# Interface edits in a nanobody designed against a Xanthomonadaceae HMA domain-containing protein

Target sequence: MTQFRISLSGTAPDLQVLEDALQDADPSVLLDIEPLSRVLRISTLLDEHSLLPALGRGGLSISAAQLERVPSECCGGCGG

Starting nanobody: QVQLAETGGGLVQPGGARTLSCAASESISNFIYMGWYRQAPGKPRELVAEIWSEGPIFYGDSLKGRFTISRDNAANTVNLQMNNLAPEDTALYYCNALRRVRGRLRTYWGQGTQVTVSS

This is the structural model for those sequences.
Amino acid sequence: MTQFRISLSGTAPDLQVLEDALQDADPSVLLDIEPLSRVLRISTLLDEHSLLPALGRGGLSISAAQLERVPSECCGGCGG
Amino acid sequence: QVQLAETGGGLVQPGGARTLSCAASESISNFIYMGWYRQAPGKPRELVAEIWSEGPIFYGDSLKGRFTISRDNAANTVNLQMNNLAPEDTALYYCNALRRVRGRLRTYWGQGTQVTVSS
């Protein structure tokens, strides 16, 4: 799973529509919003090249520069 | 199944003030945030204000401190106080809310209330 962060400025997309579009591309996706900021967190099996089109279908048209990739989470041995 | 009902729209003179209210069919403490967007003719919809259940408030860049959002837990409403209104504030104002239902994000929108500022 790869984690991405997207800072929302001003007008946000409809997050329900965005979540539905992401789930169509990756049924295992986790979409969340940080409680003290307007930052989306996305955990997904998609890579950047697959994620950007799915975001666009969900109403969030952003550039690769706005998509922050978080290094792999360490969970005691990654997968084990 | 959540319903949002806006009230308080109407015609107002330049320099005037107006309060919009958004009543929710469920407790407003259950939402991650509630807020207001607006759309003027020929312009994209823009953020006006949003208030988060954990306290933070965010305002749109064009408002310059003229608008204030607040929660009224007793009335179960989120209110937008608009001061020093100008013709550029004429728009359809929408209440929106975000919550999590069974692990999923759900967004709700009201039908909108029109605010018209004219001399």

The site included the target's helical Leu15, Gln16, Glu19 and Gln23, its Leu31–Ile33 strand, and nearby Asp14, Pro35 and Arg38. All structures and binding effects came from prediction, not laboratory measurement. Numbering is sequential along each chain rather than by an antibody scheme. Edited residues belong to the binder, and the starting nanobody served as the first lead.

## 1. Position 104

The first step put isoleucine in place of CDR3 Arg104, which hydrogen-bonded to and packed against target Gln23. The predicted interaction was weakened, and no reliable pose emerged. Isoleucine's short, nonpolar side chain cannot make that hydrogen bond, a possible cause.

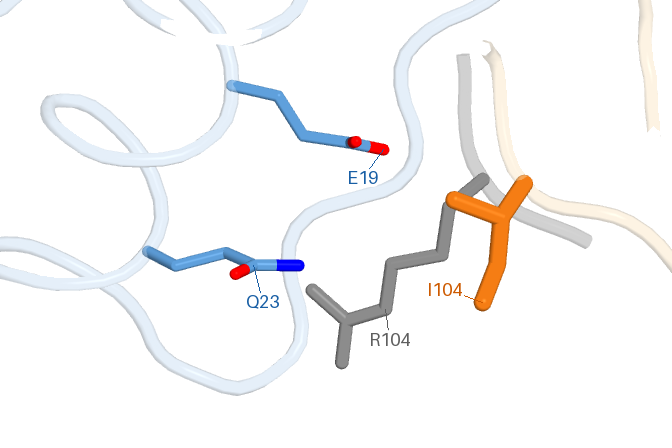
Isoleucine (orange) in place of Arg104 (gray), near target Glu19 and Gln23 (blue). Here and below, any dashes link polar atoms that lie close in one sampled model; only those that persist from model to model count as bonds in the text.

## 2. Positions 103, 105 and 107

CDR3 received arginine in place of Gly103, alanine in place of Leu105 and serine in place of Thr107. Gly103 had grazed target Glu19, Leu105 had packed against target Leu15 and Leu31, and Thr107 had hydrogen-bonded to target Asp14. Modelled binding strength seemed lower than for the current lead. The pose was uncertain, though alanine plausibly sacrificed hydrophobic packing.

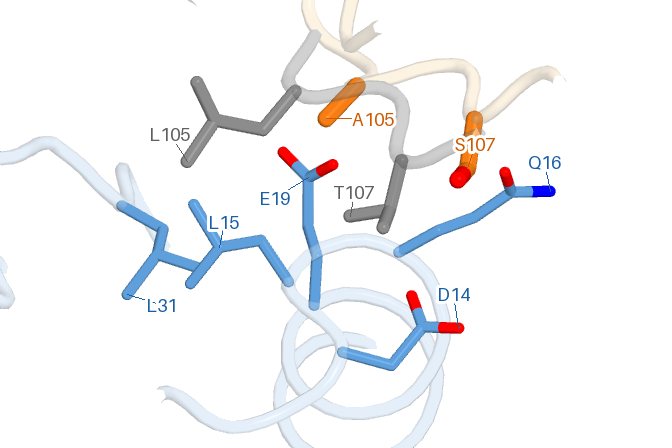
Alanine at 105 and serine at 107, with target Asp14, Leu15 and Leu31.

## 3. Positions 58, 105 and 107

Glycine went in place of CDR2 Phe58, which lay against target Arg38, with isoleucine in place of Leu105 and aspartate in place of Thr107. These edits pushed predicted binding downward, leaving no dependable pose. Losing the ring or setting an acid beside target Asp14 could each have contributed.

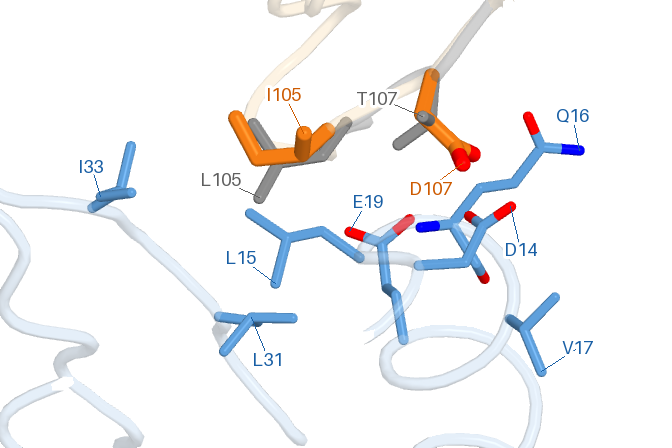
Isoleucine at 105 and aspartate at 107, overlaid on the earlier pose near target Asp14, Leu15 and Leu31.

## 4. Positions 54, 104 and 107

This step put asparagine in place of CDR2 Glu54, lysine in place of Arg104 and glutamine in place of Thr107. The old residues touched target Pro35, Gln23 and Asp14, respectively. The binder was predicted to bind more loosely. Its placement was unresolved, and no single edit could be blamed.

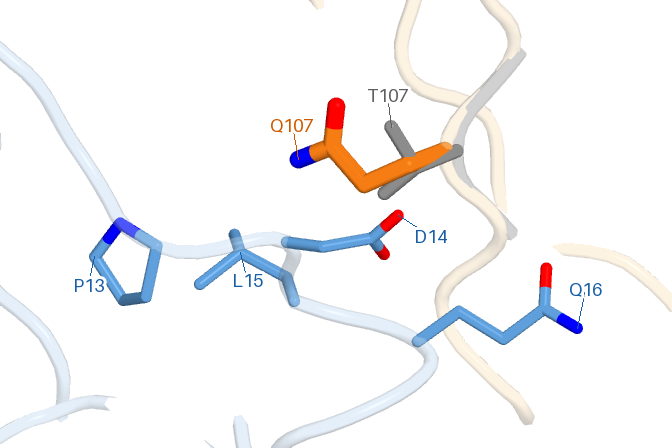
Glutamine at 107, overlaid on the earlier pose near target Pro13–Gln16.

## 5. Position 98

Tyrosine was tried in place of CDR3 Leu98, which packed against target Leu15. The computed comparison with the current lead came out worse. No trustworthy pose was obtained, but the larger ring may have crowded a space suited to leucine.

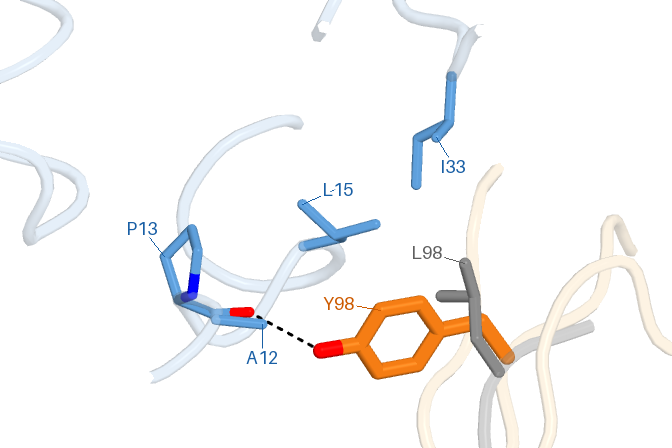
Tyrosine at 98, with target Pro13, Leu15 and Ile33.

## 6. Positions 33, 58 and 104

Isoleucine went in place of CDR1 Tyr33, which only brushed target Leu15 and Ile33, with alanine in place of Phe58 and aspartate in place of Arg104. The modelled interaction was weakened and the pose indeterminate. Alanine removed the ring from target Arg38, and aspartate brought negative charge near target Glu19; either may have mattered.

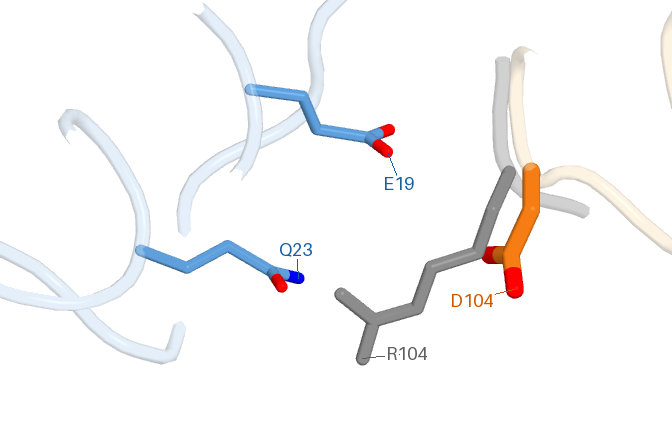
Aspartate at 104, overlaid on the earlier pose near target Glu19 and Gln23.

## 7. Position 107

Glutamine was tested alone in place of Thr107, which bonded to target Asp14 and, through its backbone, Gln16. Predicted binding strength seemed higher, and this variant became the current lead.

Gln107 packed against target Leu15 and hydrogen-bonded to its backbone, probably helped by its longer reach. Contacts also shifted elsewhere: binder Trp52 gained target Leu36, while Arg104 lost its hydrogen bond to target Gln23. The setback in step 4 therefore likely involved the accompanying edits.

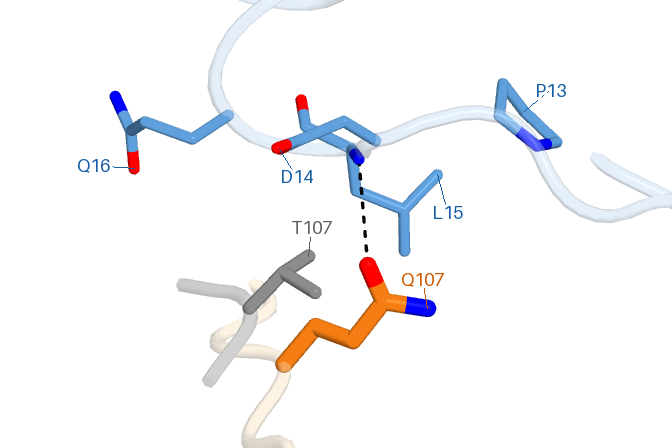
Glutamine in place of Thr107, with target Pro13–Gln16.

## 8. Positions 33, 98 and 106

Arginine went in place of Tyr33, isoleucine in place of Leu98 and lysine in place of CDR3 Arg106. In the current lead, the first two lay near target Ile33, and Arg106 formed a salt bridge with target Glu19. The edits pushed predicted binding sharply downward. No reliable pose resulted, although a charge beside this hydrophobic surface may have been costly.

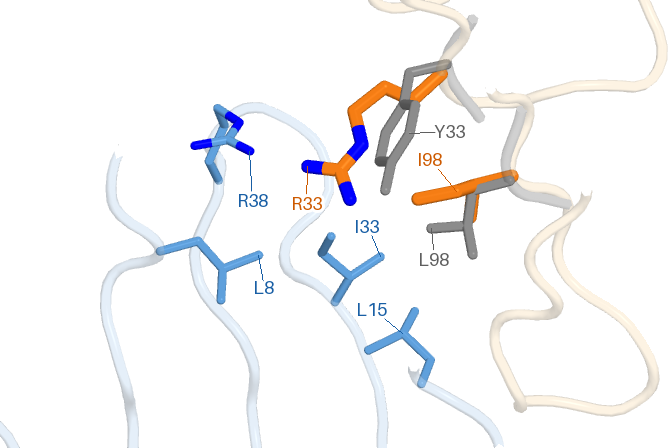
Isoleucine at 98 and arginine at 33, overlaid on the earlier pose near target Leu15, Ile33 and Arg38.

## 9. Positions 52, 58 and 105

This step put tyrosine in place of CDR2 Trp52, tryptophan in place of Phe58 and phenylalanine in place of Leu105. Trp52 had covered target Ile33 and Pro35–Arg38, Phe58 target Arg38, and Leu105 target Leu31–Ile33. The binder was predicted to bind far more tightly, and all three edits joined Gln107 in the current lead.

Tyr52 retained target Ile33 and Pro35. Trp58 packed against target Ser37 and Arg38 and hydrogen-bonded to the Pro35 backbone, which phenylalanine's ring cannot do. Phe105 spanned target Leu15, Glu19 and Leu31, while binder Arg100 gained bonds to Glu19 and the Leu31 backbone. The rings probably fitted better as a set, but their individual contributions were not separated.

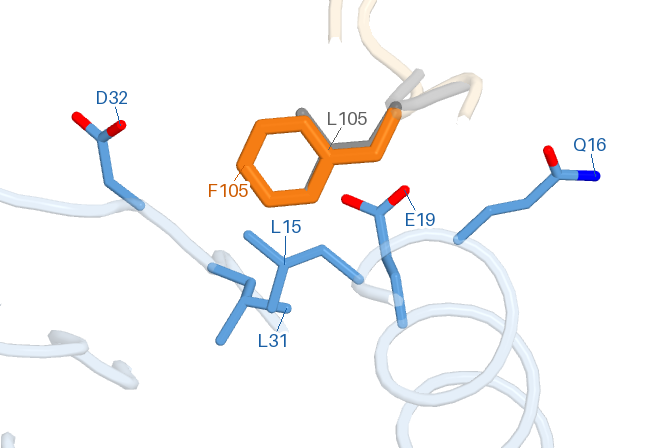
Phenylalanine in place of Leu105, with the old binder overlaid on the new pose near target Leu15, Glu19 and Leu31.

## 10. Position 98

Serine went in place of Leu98, which rested on target Leu15. Against the current lead, the prediction was much worse. Ser98 made no stable contact, and Gln107 lost its bond to the target's Leu15 backbone. Together with step 5, this suggested a need for a medium-sized hydrophobic side chain.

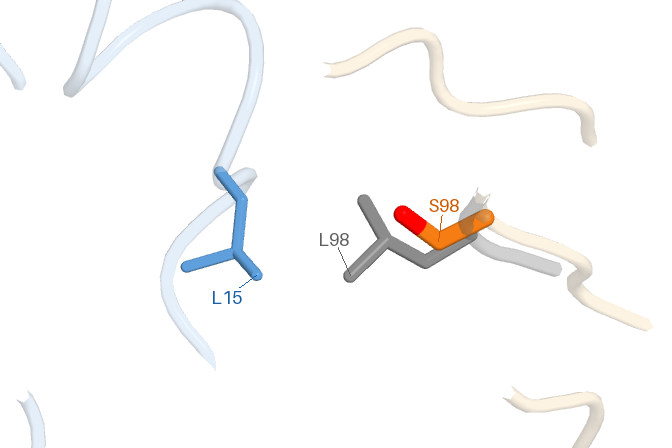
Serine in place of Leu98, with target Leu15.

## 11. Positions 104, 105 and 107

Histidine went in place of Arg104, leucine in place of Phe105 and tyrosine in place of Gln107. The old residues engaged the target from Asp14 to Gln23, plus Leu31. The predicted interaction was greatly weakened, with no dependable pose. Disturbing three CDR3 contacts at once may have loosened the loop's hold on the helix.

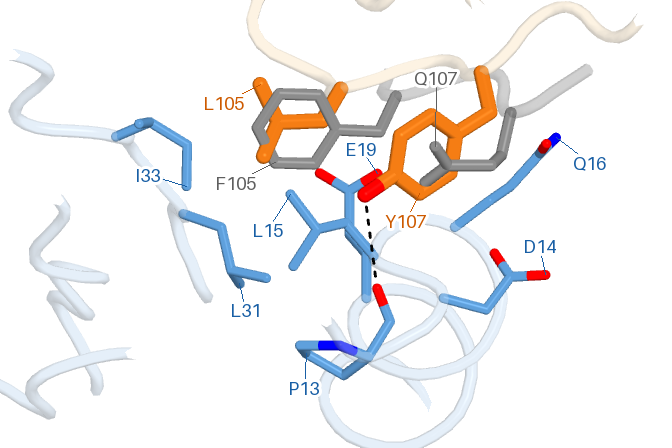
Leucine at 105 and tyrosine at 107, with target Asp14, Leu15, Glu19 and Leu31.

## 12. Positions 54, 98 and 105

This step put isoleucine in place of Glu54, beside target Pro35, with serine in place of Leu98 and methionine in place of Phe105, both on target Leu15. Computed binding strength seemed far lower, and the pose was uncertain. Serine, already damaging alone, could have accounted for the decline.

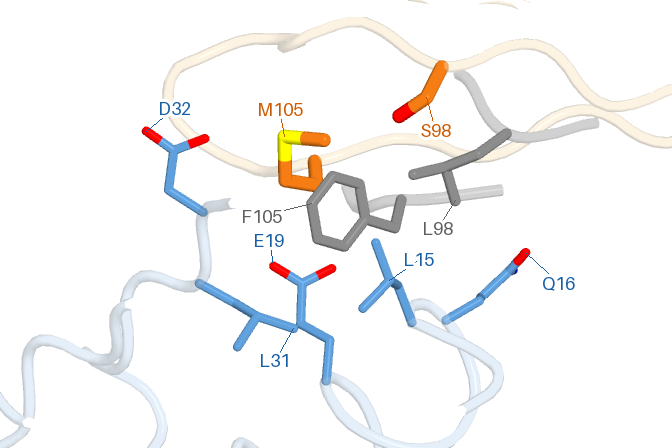
Methionine at 105 and serine at 98, with target Leu15, Glu19 and Leu31.

## 13. Positions 50, 100 and 104

Asparagine went in place of CDR2 Glu50, threonine in place of CDR3 Arg100 and lysine in place of Arg104. Glu50 had formed a salt bridge with target Arg38, Arg100 bridges with target Glu19 and Asp32, and Arg104 a hydrogen bond with target Gln23. The edits drove predicted binding steeply downward. The binder shifted, Asn50 and Thr100 lacked stable contacts, and Lys104 merely grazed the helix. Lost charge pairing was a likely contributor.

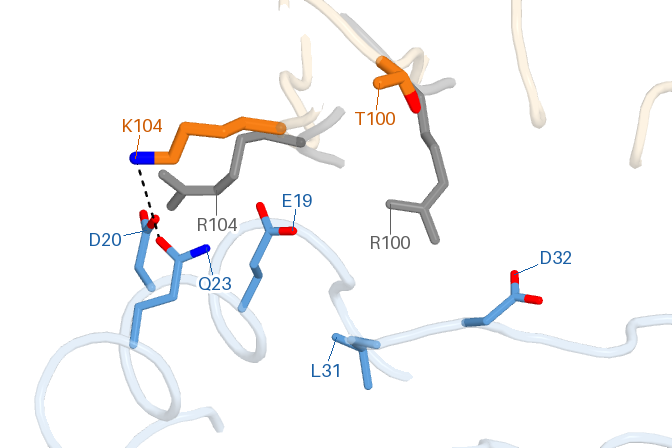
Lysine at 104 and threonine at 100, with target Glu19, Gln23 and Asp32.

## 14. Position 33

Proline went in place of Tyr33, which scarcely touched target Leu15. The binder was expected to bind much more loosely. Pro33 held no steady contact, and framework Trp109 lost its hydrogen bond to target Asp14. These small changes hardly explained the size of the effect; proline may have distorted the binder's backbone.

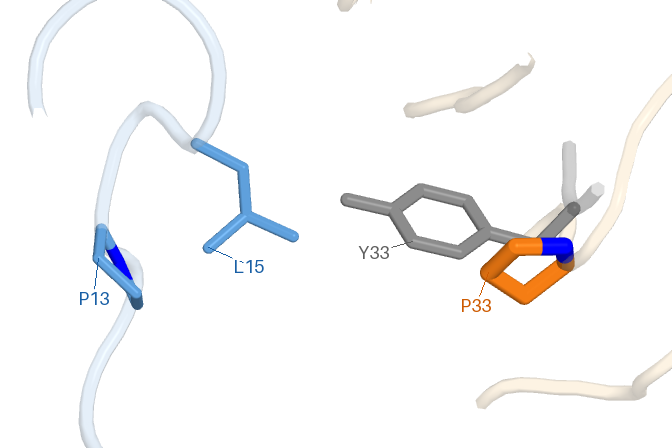
Proline in place of Tyr33, with target Pro13 and Leu15.

## 15. Positions 58, 104 and 105

Phenylalanine went in place of Trp58, glycine in place of Arg104 and tyrosine in place of Phe105. The old residues contacted target Pro35, Gln23 and Leu15, respectively, among others. The modelled result was far worse than for the current lead, without a reliable pose. Removing two hydrogen-bonding side chains and adding a hydroxyl near hydrophobic residues were all possible causes.

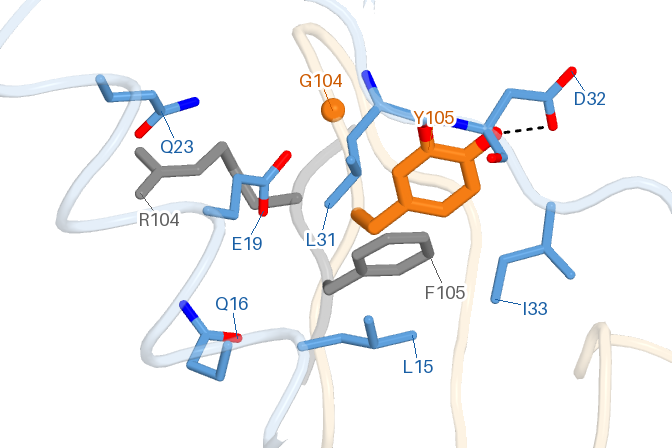
Tyrosine at 105 and glycine at 104, with target Leu15, Glu19, Gln23 and Leu31.

## 16. Position 52

Histidine was tried in place of Tyr52, which packed against target Ile33 and Pro35. The predicted interaction was substantially weakened. His52 kept only Pro35, and Trp58 lost its hydrogen bond to that residue's backbone, outweighing minor new packing elsewhere. The smaller, more polar ring probably could not cover Ile33 as tyrosine and tryptophan had.

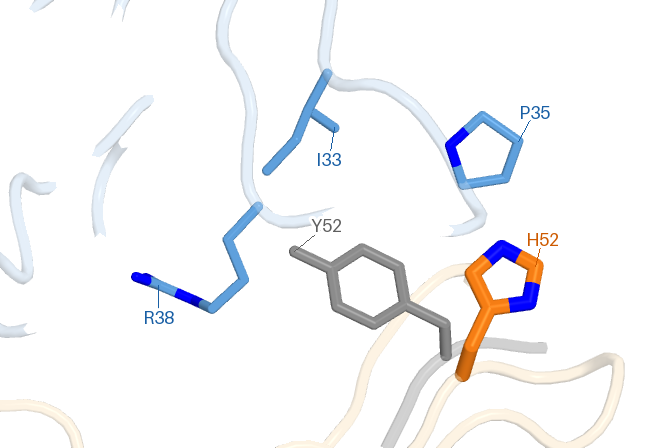
Histidine in place of Tyr52, with target Ile33, Pro35 and Arg38.

## Final design and target preferences

The best design came from step 9 and carried Tyr52, Trp58, Phe105 and Gln107. Its predicted binding far exceeded that of the start, with moderate confidence in the interface.

Final sequence: QVQLAETGGGLVQPGGARTLSCAASESISNFIYMGWYRQAPGKPRELVAEIYSEGPIWYGDSLKGRFTISRDNAANTVNLQMNNLAPEDTALYYCNALRRVRGRFRQYWGQGTQVTVSS

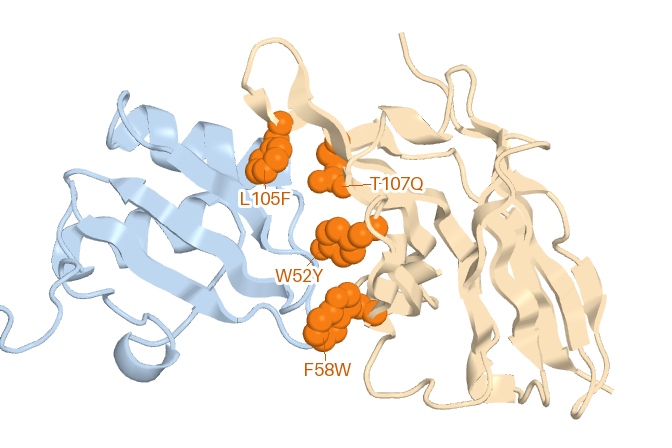
The final complex, with the target pale blue, the binder pale orange and the changed side chains as orange spheres.

The predictions favored hydrophobic cover of target Leu15 by Leu98 and Phe105, with Gln107 reaching its backbone. In CDR2, they favored a large aromatic at 52 over target Ile33 and Pro35, and tryptophan at 58 against Arg38. Around this packing, Glu50 paired with target Arg38, Arg100 with Glu19 and Asp32, and Arg104 with Gln23. Support for these three, and for Trp58 and Phe105, came mostly from combined edits.

Single edits argued against serine or tyrosine at 98, histidine at 52, isoleucine at 104 and proline at 33, despite that last position's minimal contact with the target.